# Mutational analysis of a minibinder against an Anaerobacillus DUF1878 protein

The target was a DUF1878 domain-containing protein from Anaerobacillus, possibly represented here by a single domain. Its site comprised several helical segments and adjoining loop residues.

Target sequence: METNEEKILKLEFYQELLLSVTNTAYPFYSLIINNKLSKKEVEEIFYLCKHLNNEYEKQKEEGFVTFFPLLTHFVGMLNYKLDPFQTLGALHDQGIYRDLTNELIKASKQT

Starting 76-residue minibinder: DDELIEEIKELIEKLEKNPKFRKNAKKLKKRFEFLEKLSEKFSGGTSEEAKKYIKTIVKGMERILKRLKEFEEELN

Backbone model:
Amino acid sequence: METNEEKILKLEFYQELLLSVTNTAYPFYSLIINNKLSKKEVEEIFYLCKHLNNEYEKQKEEGFVTFFPLLTHFVGMLNYKLDPFQTLGALHDQGIYRDLTNELIKASKQT
Amino acid sequence: DDELIEEIKELIEKLEKNPKFRKNAKKLKKRFEFLEKLSEKFSGGTSEEAKKYIKTIVKGMERILKRLKEFEEELN
């Protein structure tokens, strides 16, 4: 019978194999795994992104064309284990909040 | 806000000297430098938009300081 410790070691090995085959297709998930974020930490990142996306949609409807305050919020609030600009690129390339992340990337290049 | 910036810089320098926290301190340093650059870009502005940007920047810096203090407490 497999022990819990043996199950954990096996899952860690499977994680390494899956990471090696997913790095280019799933860059944000690769960041999560490589920086060892917990499920709760990932949920908090998605809550941050959802909040910013809601504000983005409101500001876009109001005619805003630049979004520096949202970028500033993302940079200040993102989990400390991740580089904010690498994370924006990874989210965008994986299609997670693509419009928001595209605008935040544009703002970052204008600074 | 100069006091906030100075305190952040001092804690980053202190934590970078400790191998246990060096990687995390460097990550927070990058965020701080970005926010500091934005602060310089919008400093002196009197519009409501510029004031809103500065307020958001300060909140980001306060969050960085809070995280740095949490790391400092782990030294004890």

Binder helix 2 lay across target residues V75, P84 and F85 and reached T111, while helix 3 ran past P69, T72, H73 and M77. Both helices touched the target's loop residue Y80.

All structures and effects on binding were computed, not measured. Each mutant was built from and compared with the reference, meaning the best design up to that point.

## F42Y

The predicted interaction with the target was unaffected by F42Y, so the starting design remained the reference. On helix 2, F42 had only grazed target F68. The tyrosine could not be placed reliably, leaving its contacts unknown.

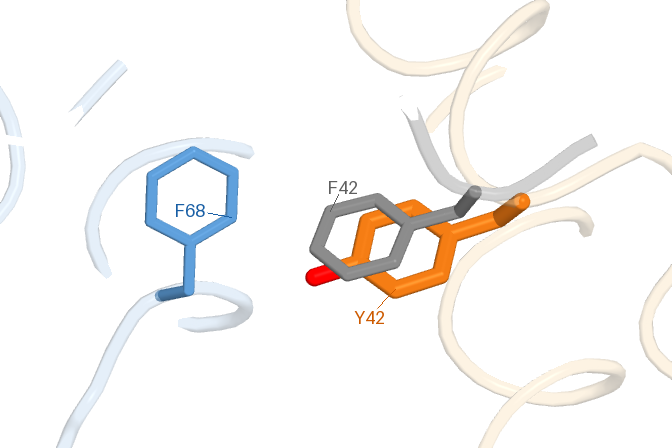
F42Y beside target F68, with the old side chain in gray, the new one in orange and target residues in blue. Dashes in these pictures mark polar contacts in a single prediction; some don't hold up in repeat predictions, and the text doesn't count them.

## G60Y/R67Q

According to the model, G60Y/R67Q greatly increased binding, and this mutant became the reference. On helix 3, G60 had scarcely reached target G76, whereas Y60 covered T72, H73, G76 and M77. Q67 lay against target Y80, as the arginine had. Nearby, binder Y53 gained a hydrogen bond to T72, while binder T56 lost its contacts.

A target glycine leaves room on a helix surface, and the ring plausibly filled it, although the two mutations were not tested separately.

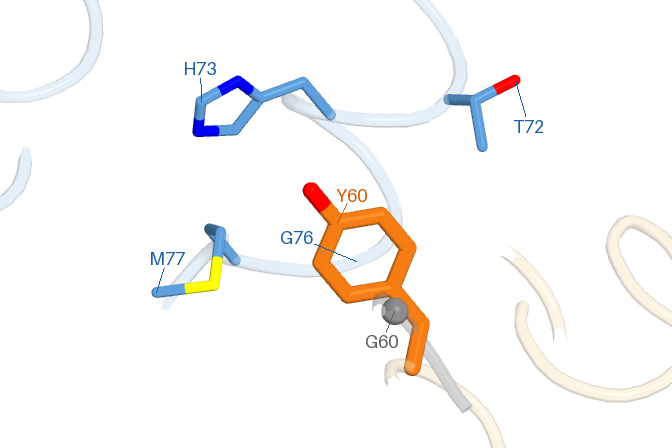
G60Y with target T72, H73, G76 and M77.

## K30T/R31K

The K30T/R31K mutant was predicted to be the stronger binder and replaced the reference. On helix 2, position 30 exchanged a salt bridge to target D83 for packing against P84 and F85. R31 had hydrogen-bonded to the target backbone at V75, L78, N79 and L82; K31 kept the first two bonds and also packed against V75.

Added nonpolar contact may have outweighed the lost polar interactions, but neither mutation could be credited alone.

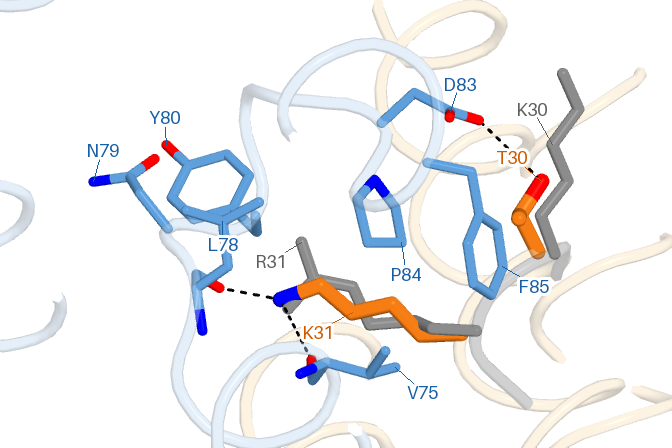
K30T/R31K with target V75, L78, N79, D83, P84 and F85.

## T30W/K31M

The modelled interaction suffered severely with T30W/K31M, which was discarded. Neither new side chain had a dependable position. Tryptophan may have been too bulky for the place threonine held against target P84 and F85, and methionine cannot donate lysine's hydrogen bonds, but both explanations remained tentative.

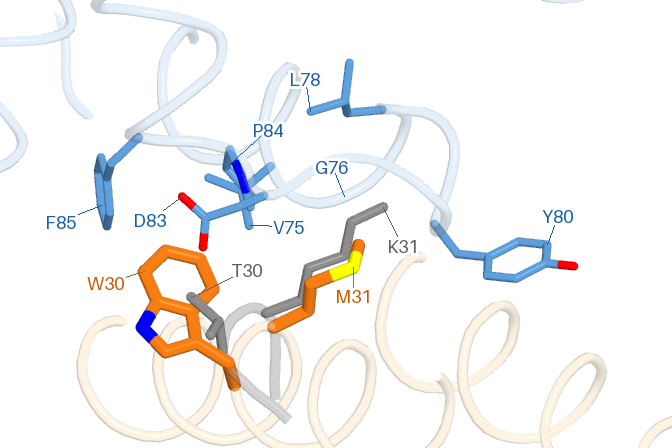
T30W/K31M with target V75, L78, P84 and F85.

## L38M

In the model, L38M increased binding, and it was carried forward. In the reference, L38 on helix 2 had rested on target F68 and T72. M38 instead met T111, as did the neighboring binder residue K37. The flexible, unbranched methionine may have fitted this edge better, though the exchange of contacts did not clearly explain the gain.

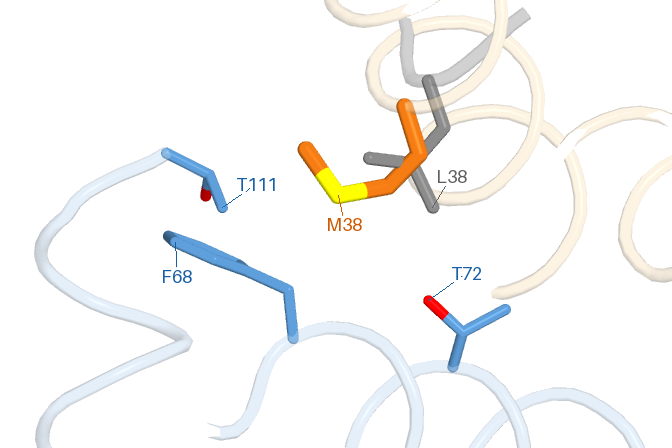
L38M with target F68, T72 and T111.

## K37E/Q67H

K37E/Q67H gave a weaker predicted binder and was not retained. Position 37 still touched target T111, and position 67 still touched Y80, so the contacts offered no explanation. Either the charge reversal or the stiffer histidine could have been responsible.

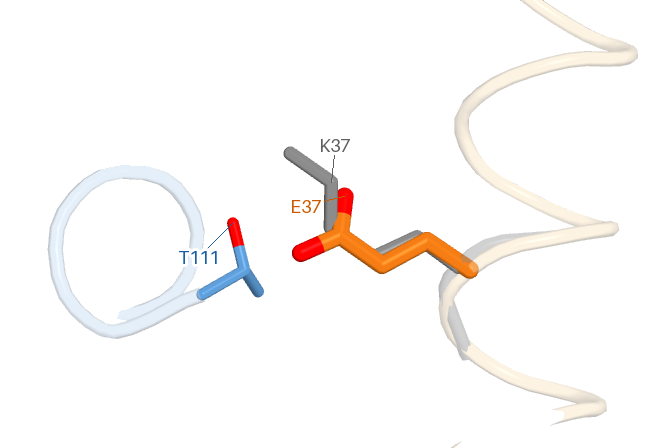
K37E with target T111.

## F34L/Q67I

The computed interaction deteriorated sharply with F34L/Q67I, and the reference stood. F34, in the middle of the helix 2 contact surface, had packed against target L71, T72, V75 and F85. Leucine kept V75 and F85 and added P84, but lost L71 and T72. Binder K27 and T30 also lost contacts around target L82 to P84, while I67 stayed on Y80. Removal of the ring was the likelier cause, though it was not isolated here.

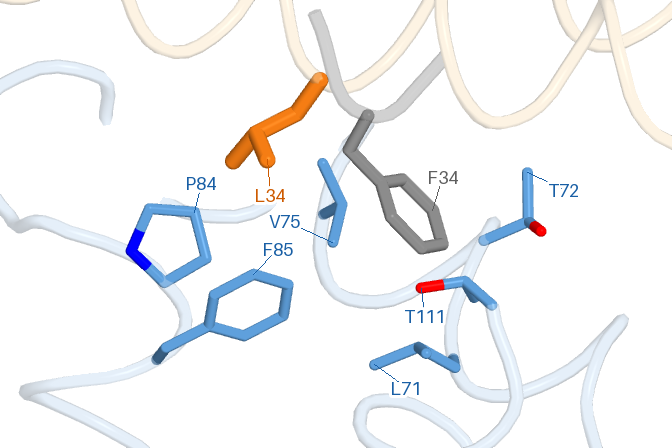
F34L with target L71, T72, V75, P84 and F85.

## K31S

According to the model, K31S decreased binding, so lysine was kept. Serine lost the hydrogen bonds to the backbone of target V75 and L78 and only brushed V75 and P84. The position appeared to need a donor on a chain long enough to reach the carbonyls at the end of the target helix.

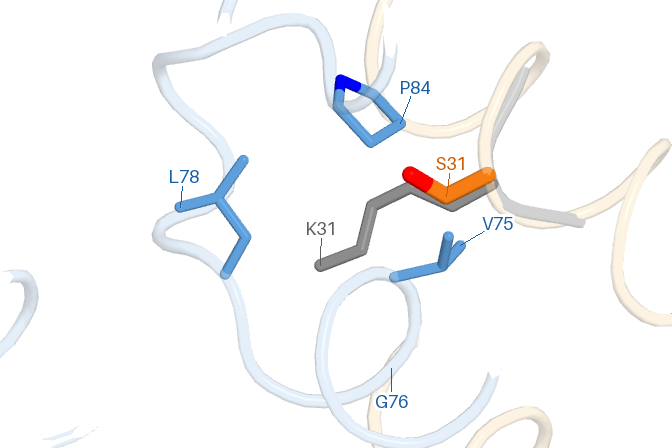
K31S with target V75, G76, L78 and P84.

## D2K

The D2K mutant was predicted to bind about as well as the reference and was not adopted. Neither residue at this helix 1 position made a lasting target contact, which probably explained why reversing the charge mattered little.

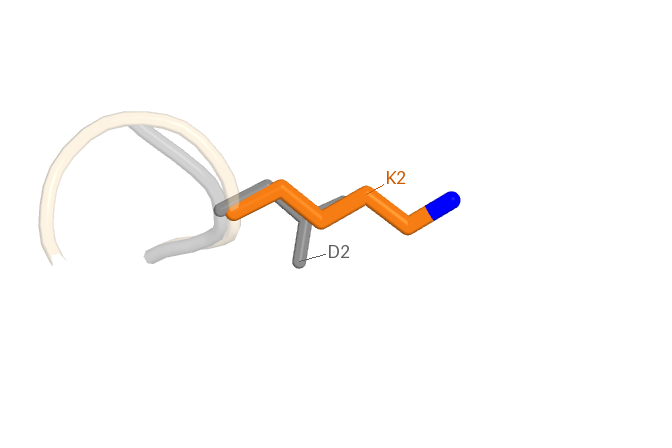
D2K, with no target residue close enough to be drawn.

## F34Y/R63W

The predicted interaction was essentially unaffected by F34Y/R63W, leaving the reference in place. Y34 preserved the phenylalanine's packing and added a hydrogen bond to target T72. On helix 3, W63 lay on M77 as arginine had, and binder Y60 gained a hydrogen bond to H73.

New hydrogen bonds often only replace bonds to water, which may explain the lack of benefit. Opposing effects of the two mutations could not be excluded.

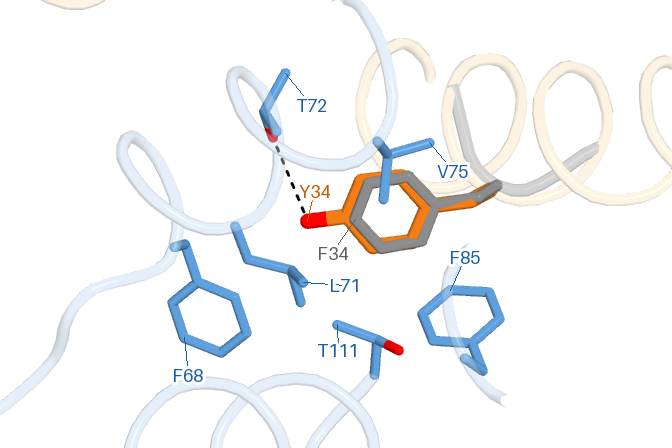
F34Y with target L71, T72, V75 and F85.

## F34I

In the model, F34I greatly decreased binding and was rejected. Like leucine, isoleucine touched target V75, P84 and F85 but missed L71 and T72. Binder M38 picked up those two residues without rescuing the design. As a single mutation, this suggested that hydrophobicity was insufficient without the reach and flat shape of a ring.

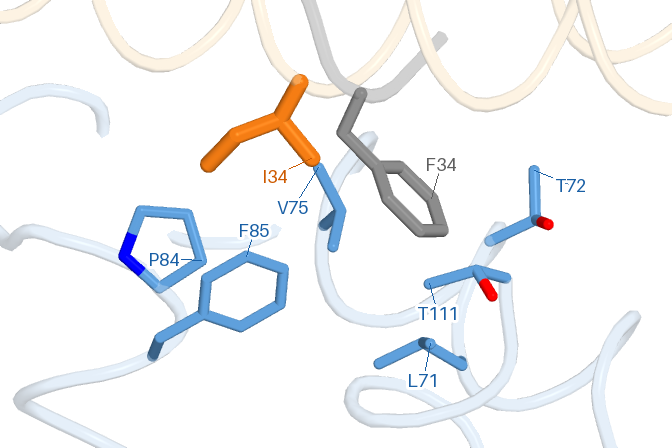
F34I with target L71, T72, V75, P84 and F85.

## F34M/Y60F

F34M/Y60F produced a far weaker predicted binder and was set aside. M34 held only target V75 and F85, while F60 kept H73, G76 and M77 but lost T72. Binder K27 and T30 again lost contacts around target L82 to P84. The resemblance to F34I pointed to position 34, where even a long, flexible chain seemed a poor substitute for a ring.

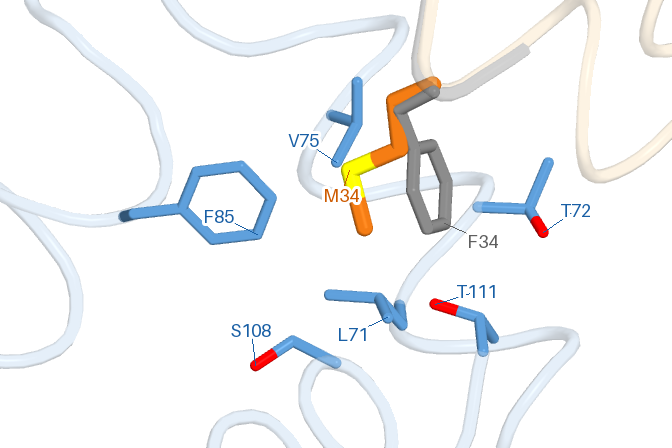
F34M with target L71, T72, V75 and F85.

## K37N

The modelled interaction was little changed by K37N, and lysine was retained. The shorter asparagine made only marginal contact with target T111, suggesting that neither this packing nor the positive charge contributed much.

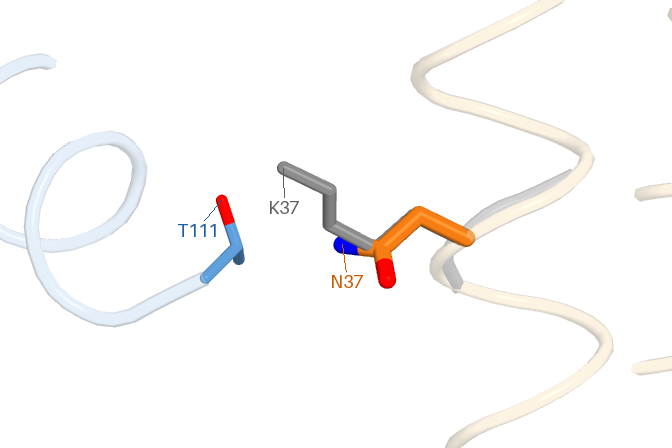
K37N with target T111.

## K41P/Y60E

According to the model, K41P/Y60E greatly reduced binding, and it was not kept. Proline gave up the lysine's faint contacts with target F68 and Q110. Glutamate still met G76 and M77 but no longer T72 or H73. Proline could have distorted helix 2, and glutamate put a charge where a ring had packed; their shares of the loss were unresolved.

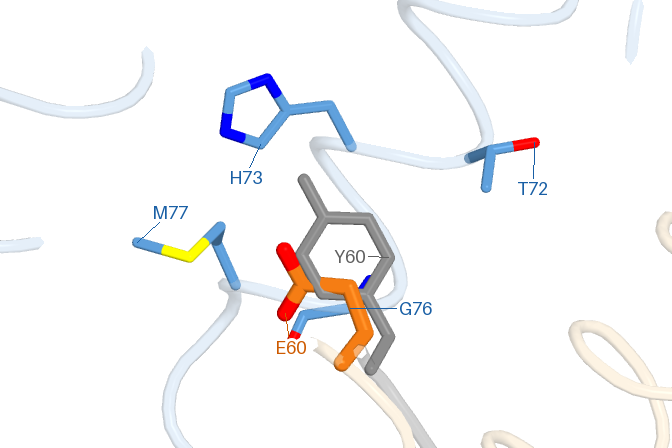
Y60E with target T72, H73, G76 and M77.

## F34V

The F34V mutant was predicted to be much the weaker binder and was discarded. Valine reached only target V75 and F85, and a new contact between binder K41 and target F68 did not compensate. As with every aliphatic replacement at position 34, the side chain lost L71 and T72.

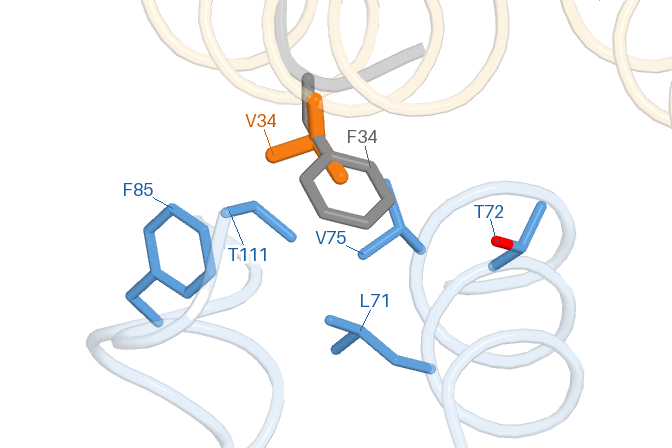
F34V with target L71, T72, V75 and F85.

## Y60F

The computed interaction was about the same with Y60F, so the reference kept its tyrosine. Phenylalanine covered the same target residues, T72, H73, G76 and M77. The hydroxyl therefore seemed dispensable, which further implicated F34M in the earlier F34M/Y60F loss.

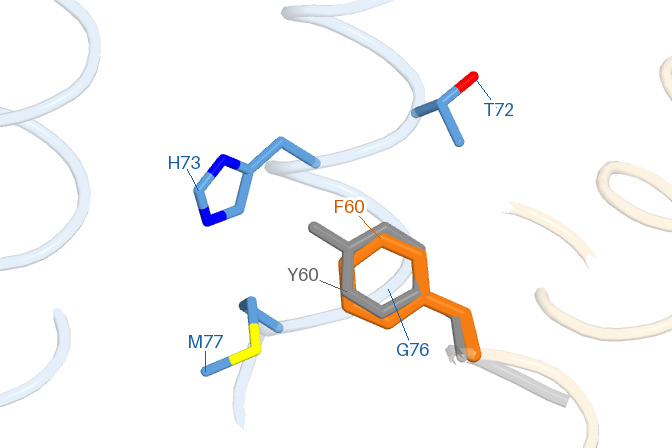
Y60F with target T72, H73, G76 and M77.

## F34V/Y60S

In the model, F34V/Y60S decreased binding severely and was rejected. V34 touched only target F85 and S60 only G76, while binder K27 lost its hydrogen bond to the backbone of target K81. Because F34V alone had caused a large loss, the cost of Y60S could not be established.

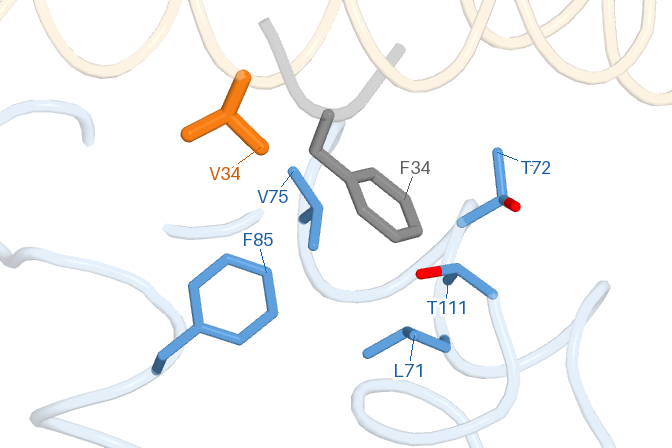
F34V with target L71, T72, V75 and F85.

## The final design and the target's preferences

The best design carried K30T/R31K/L38M/G60Y/R67Q. Its interface was modelled with confidence, and it was predicted to bind far better than the starting design.

Final sequence: DDELIEEIKELIEKLEKNPKFRKNAKKLKTKFEFLEKMSEKFSGGTSEEAKKYIKTIVKYMERILKQLKEFEEELN

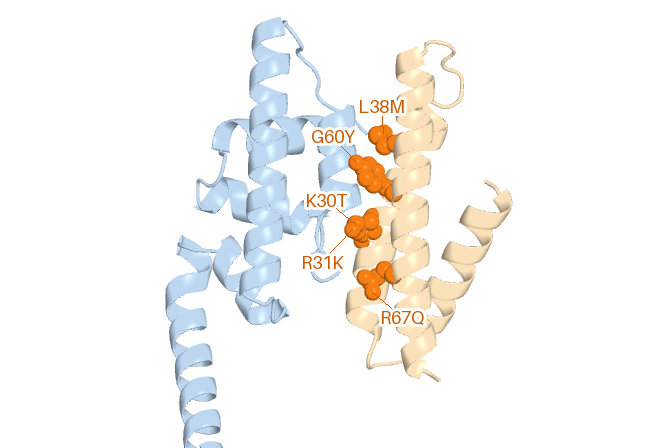
The final complex, with the target in pale blue, the binder in pale orange and side chains that differ from the start as orange spheres.

The predictions favored two aromatic rings on the binder: one at position 34, spanning target L71, T72, V75 and F85, and one at position 60, covering G76 and its neighbors. Phenylalanine or tyrosine appeared acceptable at either, although Y34 was seen only alongside R63W. They also favored a long hydrogen-bond donor at position 31 for the backbone of target V75 and L78, with lysine paired with threonine at 30, and methionine over leucine at 38. Binder K27 and Y53 supplied further hydrogen bonds, and N24, L28, Q67 and F71 surrounded target Y80, though of these only position 67 was varied.

D2K, K37N and F42Y made little predicted difference. The predictions argued most clearly against aliphatic residues at position 34 and against serine at 31. They also disfavored T30W/K31M, K37E/Q67H and K41P/Y60E, each judged only as a pair.